The starting design is a 125-residue nanobody that sits against a DUF2185 domain-containing protein from Treponema, touching it with all three CDR loops.

Target sequence: MERTWSEELKNTTREIAGTGCMLQSIDGKSGIYVSAGNGSIEIHGIEDSGWMPLPTEEVIATFSNLEAMIEAGWVVD

Starting nanobody: DVQLVESGGGLVQPGGSLRLSCAASGRSLRFLKMGWFRQAPGKEREFVVAISLAGRTDDAVSLEGRFTISRDNAKNTVYLQINSLRPEDTAVYYCASGEFSFFALLNGEEFYDYWGQGTLVTVSS

Here is the predicted structure of the unmutated complex.
Amino acid sequence: MERTWSEELKNTTREIAGTGCMLQSIDGKSGIYVSAGNGSIEIHGIEDSGWMPLPTEEVIATFSNLEAMIEAGWVVD
Amino acid sequence: DVQLVESGGGLVQPGGSLRLSCAASGRSLRFLKMGWFRQAPGKEREFVVAISLAGRTDDAVSLEGRFTISRDNAKNTVYLQINSLRPEDTAVYYCASGEFSFFALLNGEEFYDYWGQGTLVTVSS
Repeated sequence: MERTWSEELKNTTREIAGTGCMLQSIDGKSGIYVSAGNGSIEIHGIEDSGWMPLPTEEVIATFSNLEAMIEAGWVVD
Repeated sequence: DVQLVESGGGLVQPGGSLRLSCAASGRSLRFLKMGWFRQAPGKEREFVVAISLAGRTDDAVSLEGRFTISRDNAKNTVYLQINSLRPEDTAVYYCASGEFSFFALLNGEEFYDYWGQGTLVTVSS
């Protein structure tokens, strides 16, 4: 059976996701949402600073828009 | 503003189980991370367990997995299941909520903006 996020969580993601948000993938990965400046979205690795997780330079994934990100299994954490 | 009301506390025997509830009002839990803290007599309030929007949980290692959080966004309620109760679990248990934020961390009081009044759990000796 294919695991999926609830429609409620996907809709919450549509409402509040933005640069700096913590994201969780359906396969258990975590990342930080970064707007690329051209309308696309990059998901970056997380630097453990103890207080505030910061994006690393590593780009885990790139999406052309929010719907593509959600379809690929990424939601707000 | 969010208001949180805990319920389900009481007197239990060692080795027993108890389920606490935290009813939220004012805002939908779908936008909030939720956590449970406790304060034993004469001690500082300490982290127990928390849950993110996506359902990721974090629990205090010292509690050995005996405490489980769940959320029901449709009922705007979170739960704390406490198993294998011990006398040292006697405390006032607090439900807390934090605004969705950029922080992955769930285990600090500083990440929670709204707190309930607490519910007393007493484990007989």

All structures and binding changes here are computed predictions, not measurements. Numbering is sequential along each chain and follows no antibody scheme.

CDR1 lies along a target helix, where binder Arg30 rests on Glu8 and forms a salt bridge with Glu15, and binder Phe31 covers Thr12, Glu15 and Ile16. CDR2 holds target Asp77 through hydrogen bonds from Ser52, a backbone hydrogen bond from Leu53 and a salt bridge from Arg56, while its Ala54 fits against target Trp5 and Gln24. In CDR3, Phe102 meets target Gly20 and Cys21, Phe103 meets target Met52, and Ala104 meets target Met22.

Each variant is made from, and compared with, the best design so far, called the template.

## Variant 1

Q: Is predicted binding to the target enhanced by p.Arg30Lys/p.Ser52Lys/p.Leu53Tyr?

A: No, it is greatly diminished, and the template stays. The mutations affect both the salt bridge to target Glu15 and two residues that hydrogen-bond to target Asp77. Larger side chains may crowd that aspartate, but the variant has no reliable pose and no single mutation can be blamed.

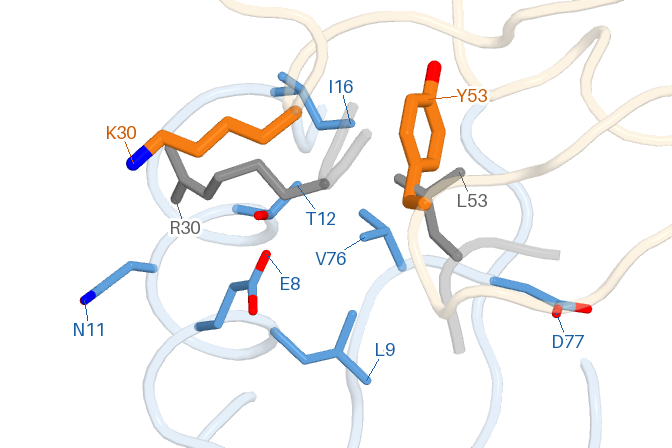
Binder p.Leu53Tyr and p.Arg30Lys near target Glu8, Thr12, Ile16 and Asp77, with old side chains gray, new ones orange and target residues blue. Dashes in these pictures mark polar contacts in a single prediction; the text follows the consensus of the predictions, so the two can differ.

## Variant 2

Q: I only have budget for variants predicted to improve binding. Does p.Arg56Lys/p.Phe103Tyr/p.Phe111Leu qualify?

A: It doesn't; predicted binding falls steeply. In the template, Arg56 pairs with target Asp77, Phe103 leans on target Met52, and Phe111 grazes target Trp51. Disturbing a charge pair and a nonpolar patch together could be costly, though the new contacts are too uncertain to read.

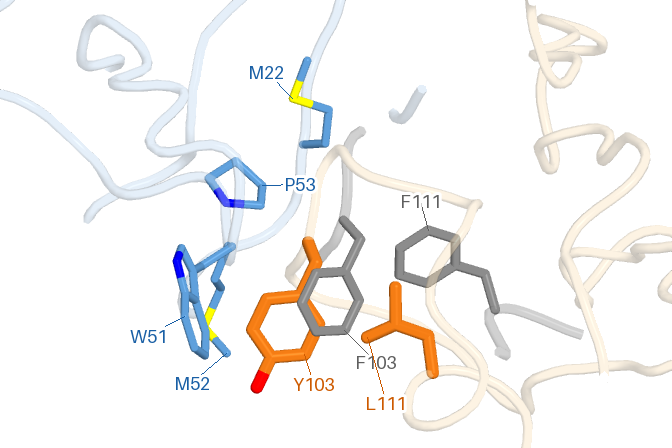
Binder p.Phe103Tyr and p.Phe111Leu with target Met22, Trp51, Met52 and Pro53.

## Variant 3

Q: True or false: p.Ser101Gly makes the nanobody a weaker predicted binder.

A: True, it is modelled as far weaker and is set aside. Binder Ser101 has no lasting target contact, so no lost interaction explains the result. Glycine may loosen CDR3 in this template, but the variant cannot be placed well enough to tell.

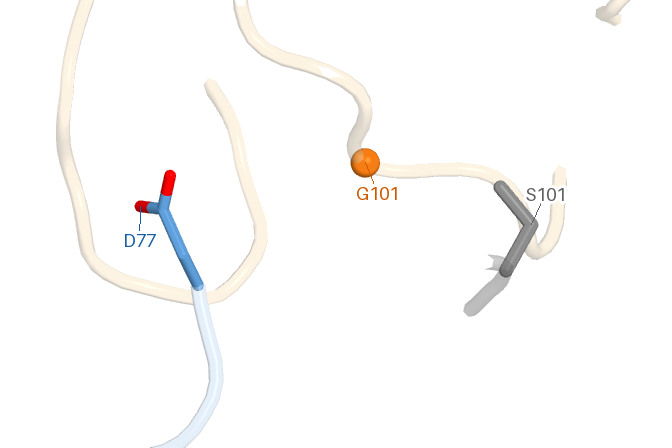
Binder p.Ser101Gly laid onto the template's pose, with target Asp77.

## Variant 4

Q: What verdict would you give p.Arg30Ser/p.Ser52Asn/p.Glu110Leu?

A: Unfavourable; computed binding drops sharply, and no dependable pose emerges. Serine cannot replace the arginine's salt bridge to target Glu15, and asparagine may not fit where Ser52 bonds to target Asp77. Binder Glu110 has no stable contact to lose. This variant alone cannot separate the three effects.

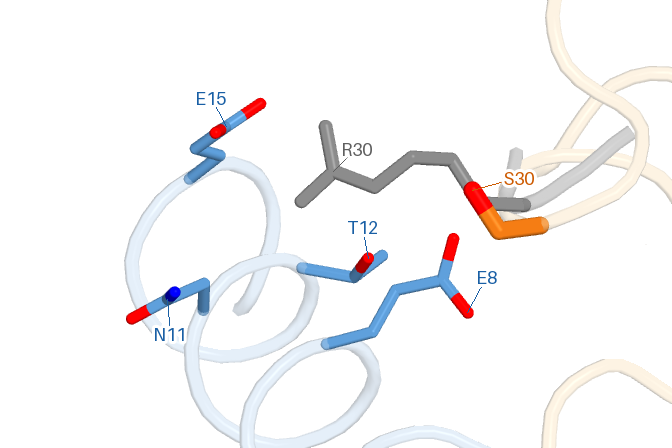
Binder p.Arg30Ser overlaid on the template's pose, with target Glu8, Asn11, Thr12 and Glu15.

## Variant 5

Q: Can p.Glu110Ile out-bind the template in the model?

A: No, it falls far short in predicted binding. The mutation exchanges a CDR3 acid for a branched hydrophobic residue. Since Glu110 does not consistently touch the target and the variant's placement is uncertain, the contacts offer no explanation.

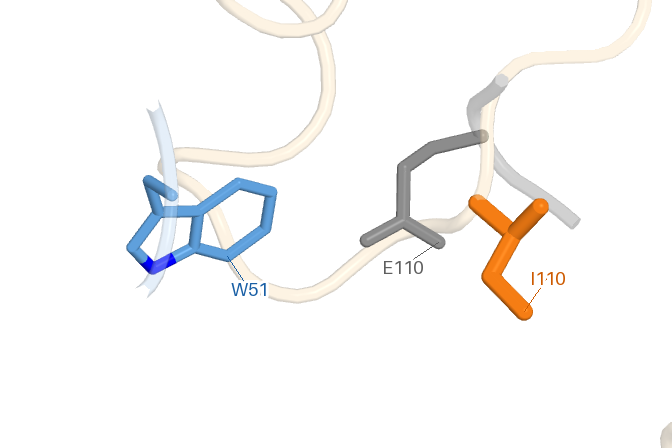
Binder p.Glu110Ile laid onto the template's pose, with target Trp51.

## Variant 6

Q: Classify the effect of p.Arg30Glu on predicted affinity: enhancing, neutral or detrimental?

A: Strongly detrimental. Binder Arg30 lies against two target acids, Glu8 and Glu15. Reversing its charge probably turns attraction into repulsion, although there is no trustworthy pose to confirm it.

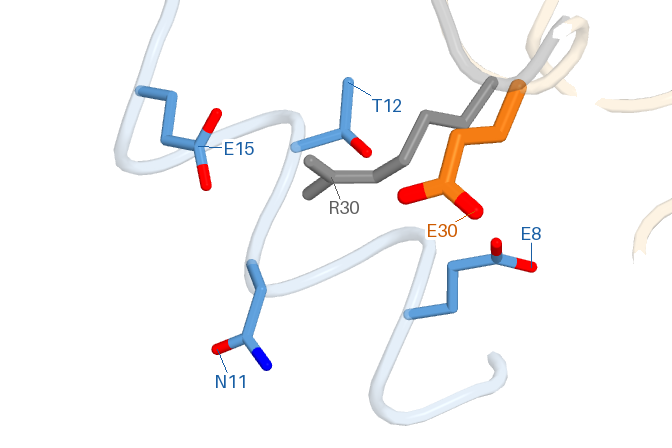
Binder p.Arg30Glu superimposed on the template's pose, with target Glu8, Asn11, Thr12 and Glu15.

## Variant 7

Q: Is predicted binding enhanced by p.Glu110Leu alone?

A: Yes, enhanced, and this becomes the template. Neither glutamate nor leucine holds a steady target contact, so the gain may be indirect, perhaps through the shape of CDR3. Removing the charge cannot be the whole reason, because isoleucine does that too and fares badly in variant 5.

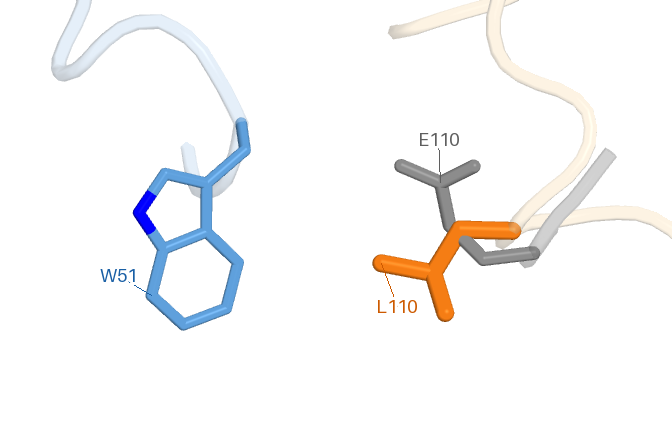
Binder p.Glu110Leu with target Trp51.

## Variant 8

Q: Does p.Arg56Lys qualify for a budget reserved for predicted improvements?

A: It doesn't; predicted binding goes down. The salt bridge to target Asp77 disappears, and the lysine only brushes target Gln24, Ser30 and Asp77. Binder Ala104 also loses its packing against target Met22. Positive charge alone seems insufficient here, and arginine's longer reach and broad guanidinium group probably matter.

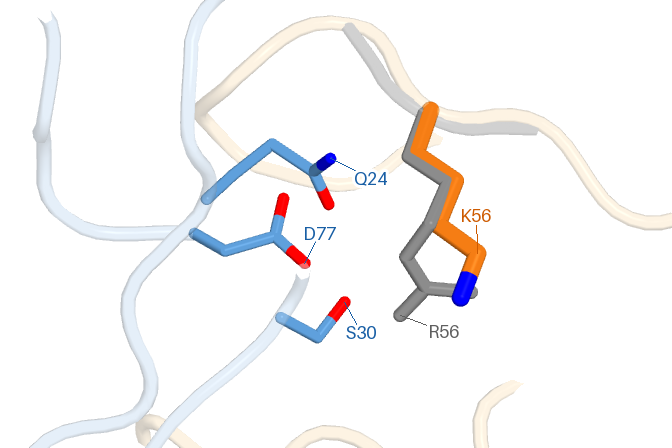
Binder p.Arg56Lys with target Gln24, Ser30 and Asp77.

## Variant 9

Q: True or false: p.Leu53Arg weakens predicted binding.

A: False; computed binding barely shifts, and the template keeps leucine. Arginine preserves the packing and backbone hydrogen bond with target Asp77 and also reaches target Ile16. Elsewhere, binder Ser101 gains contact with target Cys21, while binder Arg30 and Ala54 lose their packing against target Thr12 and Asp77 respectively. These changes may cancel, and a bond made by the backbone can survive a new side chain.

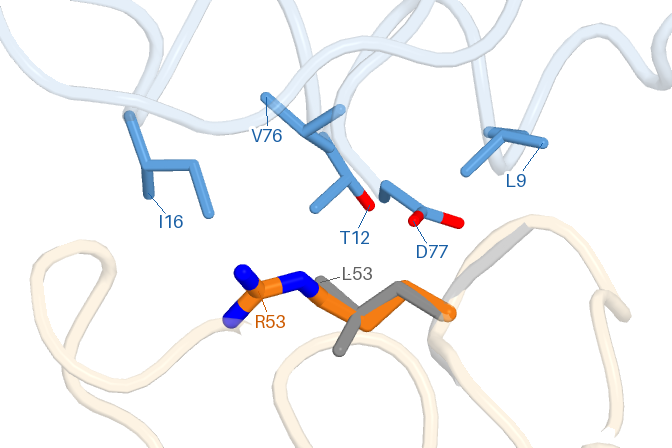
Binder p.Leu53Arg with target Leu9, Thr12, Ile16, Val76 and Asp77.

## Variant 10

Q: What is your verdict on p.Ser52Asn alone?

A: Unfavourable; predicted binding falls a long way, leaving no credible pose. Binder Ser52 hydrogen-bonds to both the backbone and side chain of target Asp77. Asparagine is also polar, but its larger amide probably cannot reproduce that close geometry.

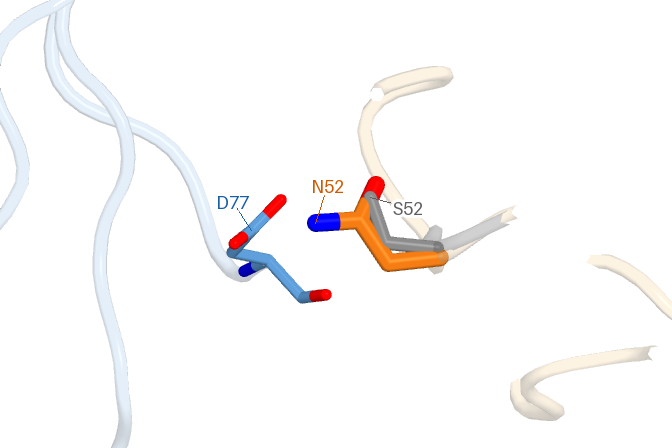
Binder p.Ser52Asn overlaid on the template's pose, with target Asp77.

## Variant 11

Q: With Leu110 in place, can p.Ser101Gly out-bind the template in the model?

A: Yes, it is predicted to, and Gly101 joins Leu110 in the template. Where serine has no persistent contact, glycine lightly touches target Gly20, Cys21 and Met22. Losing the side chain may let CDR3 approach this strand. The same mutation does badly in variant 3, so its effect appears to depend on binder position 110.

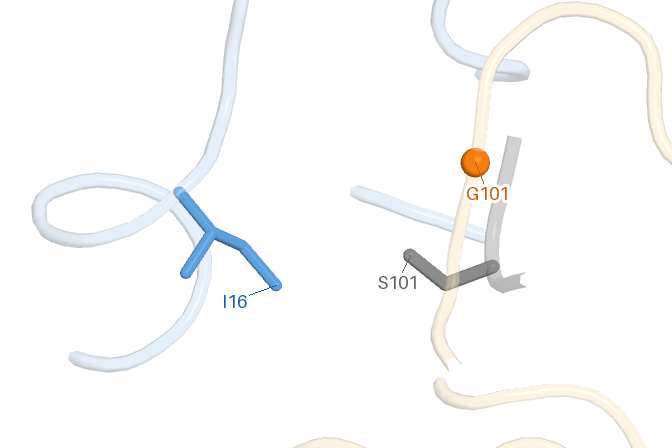
Binder p.Ser101Gly with target Ile16.

## Variant 12

Q: Is p.Ser52Arg/p.Leu53Thr/p.Arg56Tyr enhancing, neutral or detrimental for modelled affinity?

A: Severely detrimental. All three template residues engage target Asp77, and Leu53 also rests on target Val76. Tyrosine cannot make the salt bridge, and arginine is probably too bulky to stand in for serine. With no reliable pose, each mutation's share remains unknown.

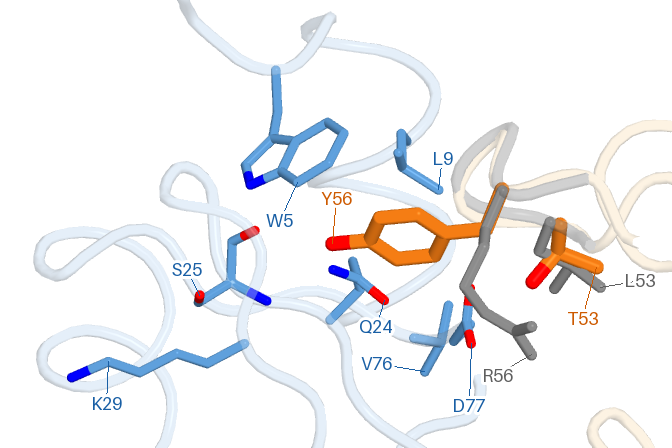
Binder p.Leu53Thr and p.Arg56Tyr laid onto the template's pose, with target Trp5, Gln24, Val76 and Asp77.

## Variant 13

Q: Does p.Phe100Arg enhance predicted binding?

A: No, it diminishes it. Binder Phe100 lies against target Ile16 and Cys21, whereas arginine finds no lasting partner. A long, charged side chain is probably a poor match for this nonpolar patch.

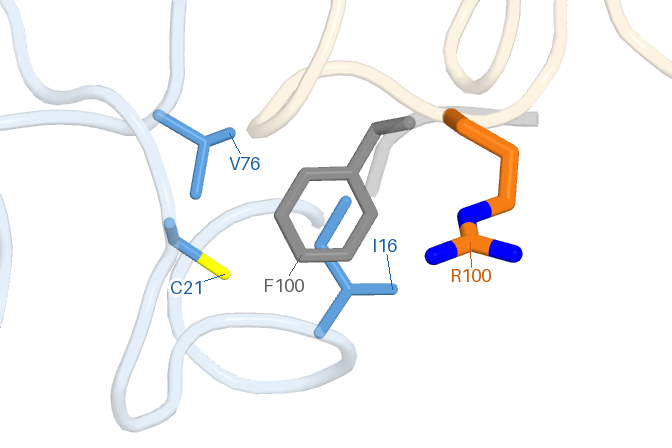
Binder p.Phe100Arg with target Ile16, Cys21 and Val76.

## Variant 14

Q: If I can only afford predicted improvements, does p.Arg30Thr qualify?

A: It doesn't; expected binding is much lower. In the template, Arg30 contacts target Glu8, hydrogen-bonds to target Thr12 and pairs with target Glu15. The variant's pose is uncertain, but short, neutral threonine is unlikely to span those helical turns and cannot supply the charge.

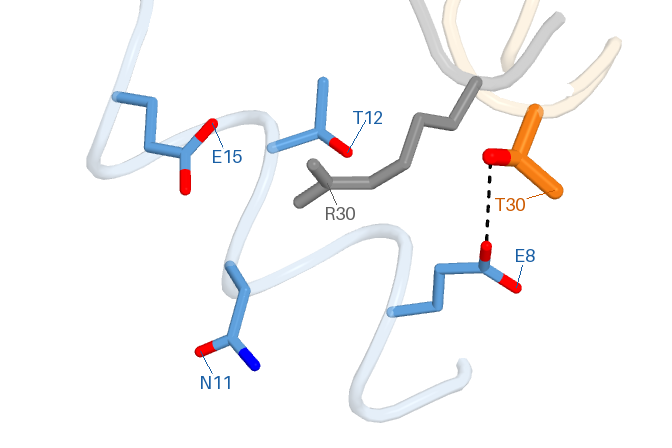
Binder p.Arg30Thr with target Glu8, Asn11, Thr12 and Glu15.

## Variant 15

Q: True or false: p.Ser52Gly gives a weaker predicted binder.

A: True, it is computed to be far weaker. Glycine loses serine's hydrogen bond and only skims target Asp77, and new packing between binder Phe111 and target Trp51 does not compensate. Together with the asparagine result, this suggests that the position needs both small size and a hydroxyl.

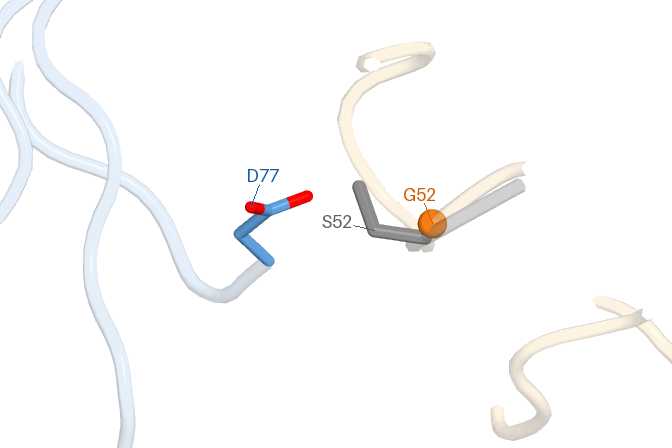
Binder p.Ser52Gly with target Asp77.

## Variant 16

Q: What verdict does p.Ala54Gly earn?

A: Unfavourable; modelled binding declines steeply. Binder Ala54 nestles against target Trp5, Gln24 and Asp77, and glycine trades that packing for a backbone hydrogen bond to Asp77. Binder Arg56 gains packing against the aspartate, but Ser52 and Leu53 lose theirs, as does Arg30 against target Thr12. The alanine methyl probably fills a small hollow and helps seat CDR2.

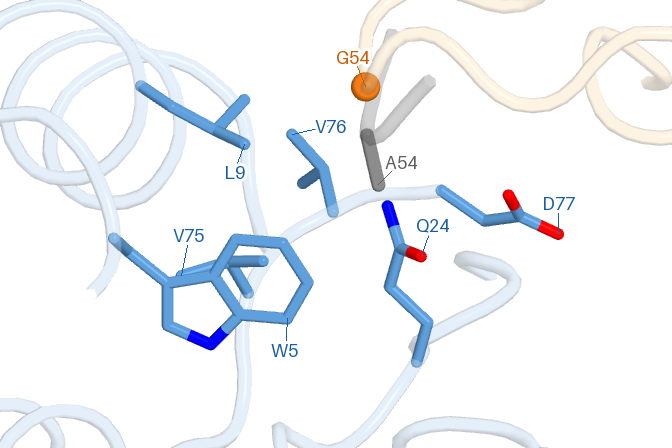
Binder p.Ala54Gly with target Trp5, Leu9, Gln24 and Asp77.

## Variant 17

Q: Can p.Phe100Gly/p.Gly108Thr/p.Leu110Ile out-bind the template in the model?

A: Yes, predicted binding rises, and all three mutations are kept. Gly100 gives up the ring's packing against target Ile16 and Cys21, retaining only a slight touch on Ile16. Meanwhile, binder Gly101 gains a backbone hydrogen bond with target Met22, and Phe102 gains packing against target Cys21. Binder positions 108 and 110 have no stable target contact before or after. Two adjacent glycines may let CDR3 settle against the target strand, but no mutation can be credited individually.

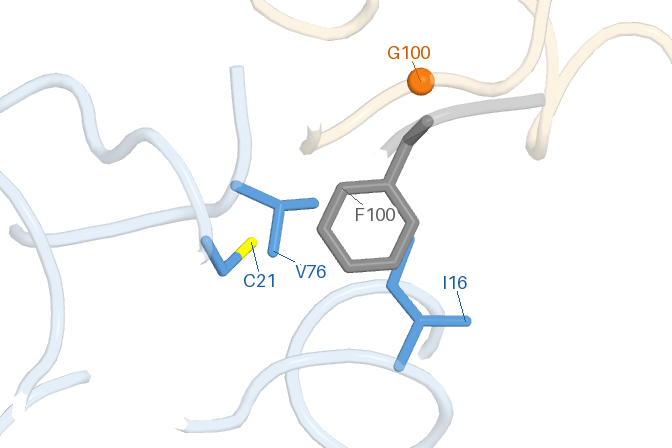
Binder p.Phe100Gly with target Ile16, Cys21 and Val76.

## What the target wants

Variant 17 is the best of the series. It carries p.Phe100Gly/p.Ser101Gly/p.Gly108Thr/p.Glu110Ile relative to the start and is predicted to bind far better, with an interface modelled at moderate confidence.

Final nanobody: DVQLVESGGGLVQPGGSLRLSCAASGRSLRFLKMGWFRQAPGKEREFVVAISLAGRTDDAVSLEGRFTISRDNAKNTVYLQINSLRPEDTAVYYCASGEGGFFALLNTEIFYDYWGQGTLVTVSS

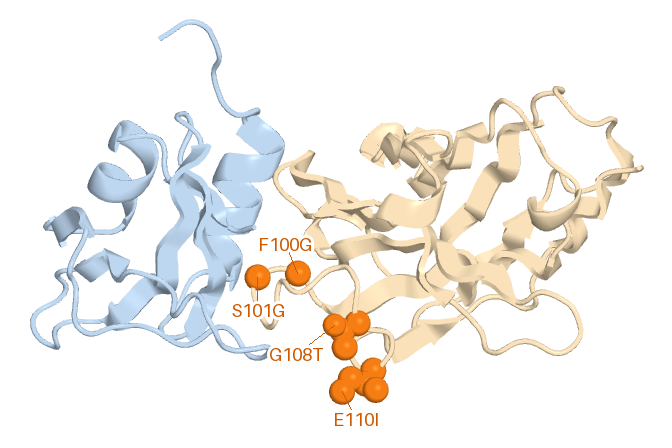
The whole final complex, with the target pale blue, the binder pale orange and side chains that differ from the start as orange spheres.

The predictions favour a close CDR2 fit around target Asp77: a small hydroxyl at binder position 52, a methyl at 54 and arginine at 56. Position 53 bonds through its backbone and accepts either leucine or arginine. On the target helix, they favour long, positive Arg30 facing target Glu8 and Glu15. Binder Phe31 covers the same helix, and framework Asn73 hydrogen-bonds to target Glu8, though neither is tested by mutation.

In CDR3, the favoured design has glycines at 100 and 101, with the latter's backbone bonded to target Met22. Nonpolar side chains cover the neighbouring surface: Phe102 on target Gly20 and Cys21, Phe103 on target Met52, Ala104 on target Met22, and Leu105 and Phe111 on target Trp51. None of these five is mutated alone, so their individual importance is unknown.

The predictions argue against a short or acidic residue at binder position 30, asparagine or glycine at 52, glycine at 54, lysine at 56 and arginine at 100. They also favour judging CDR3 mutations in context, since Gly101 and Ile110 each fare badly alone in the starting design, yet both belong to the best one.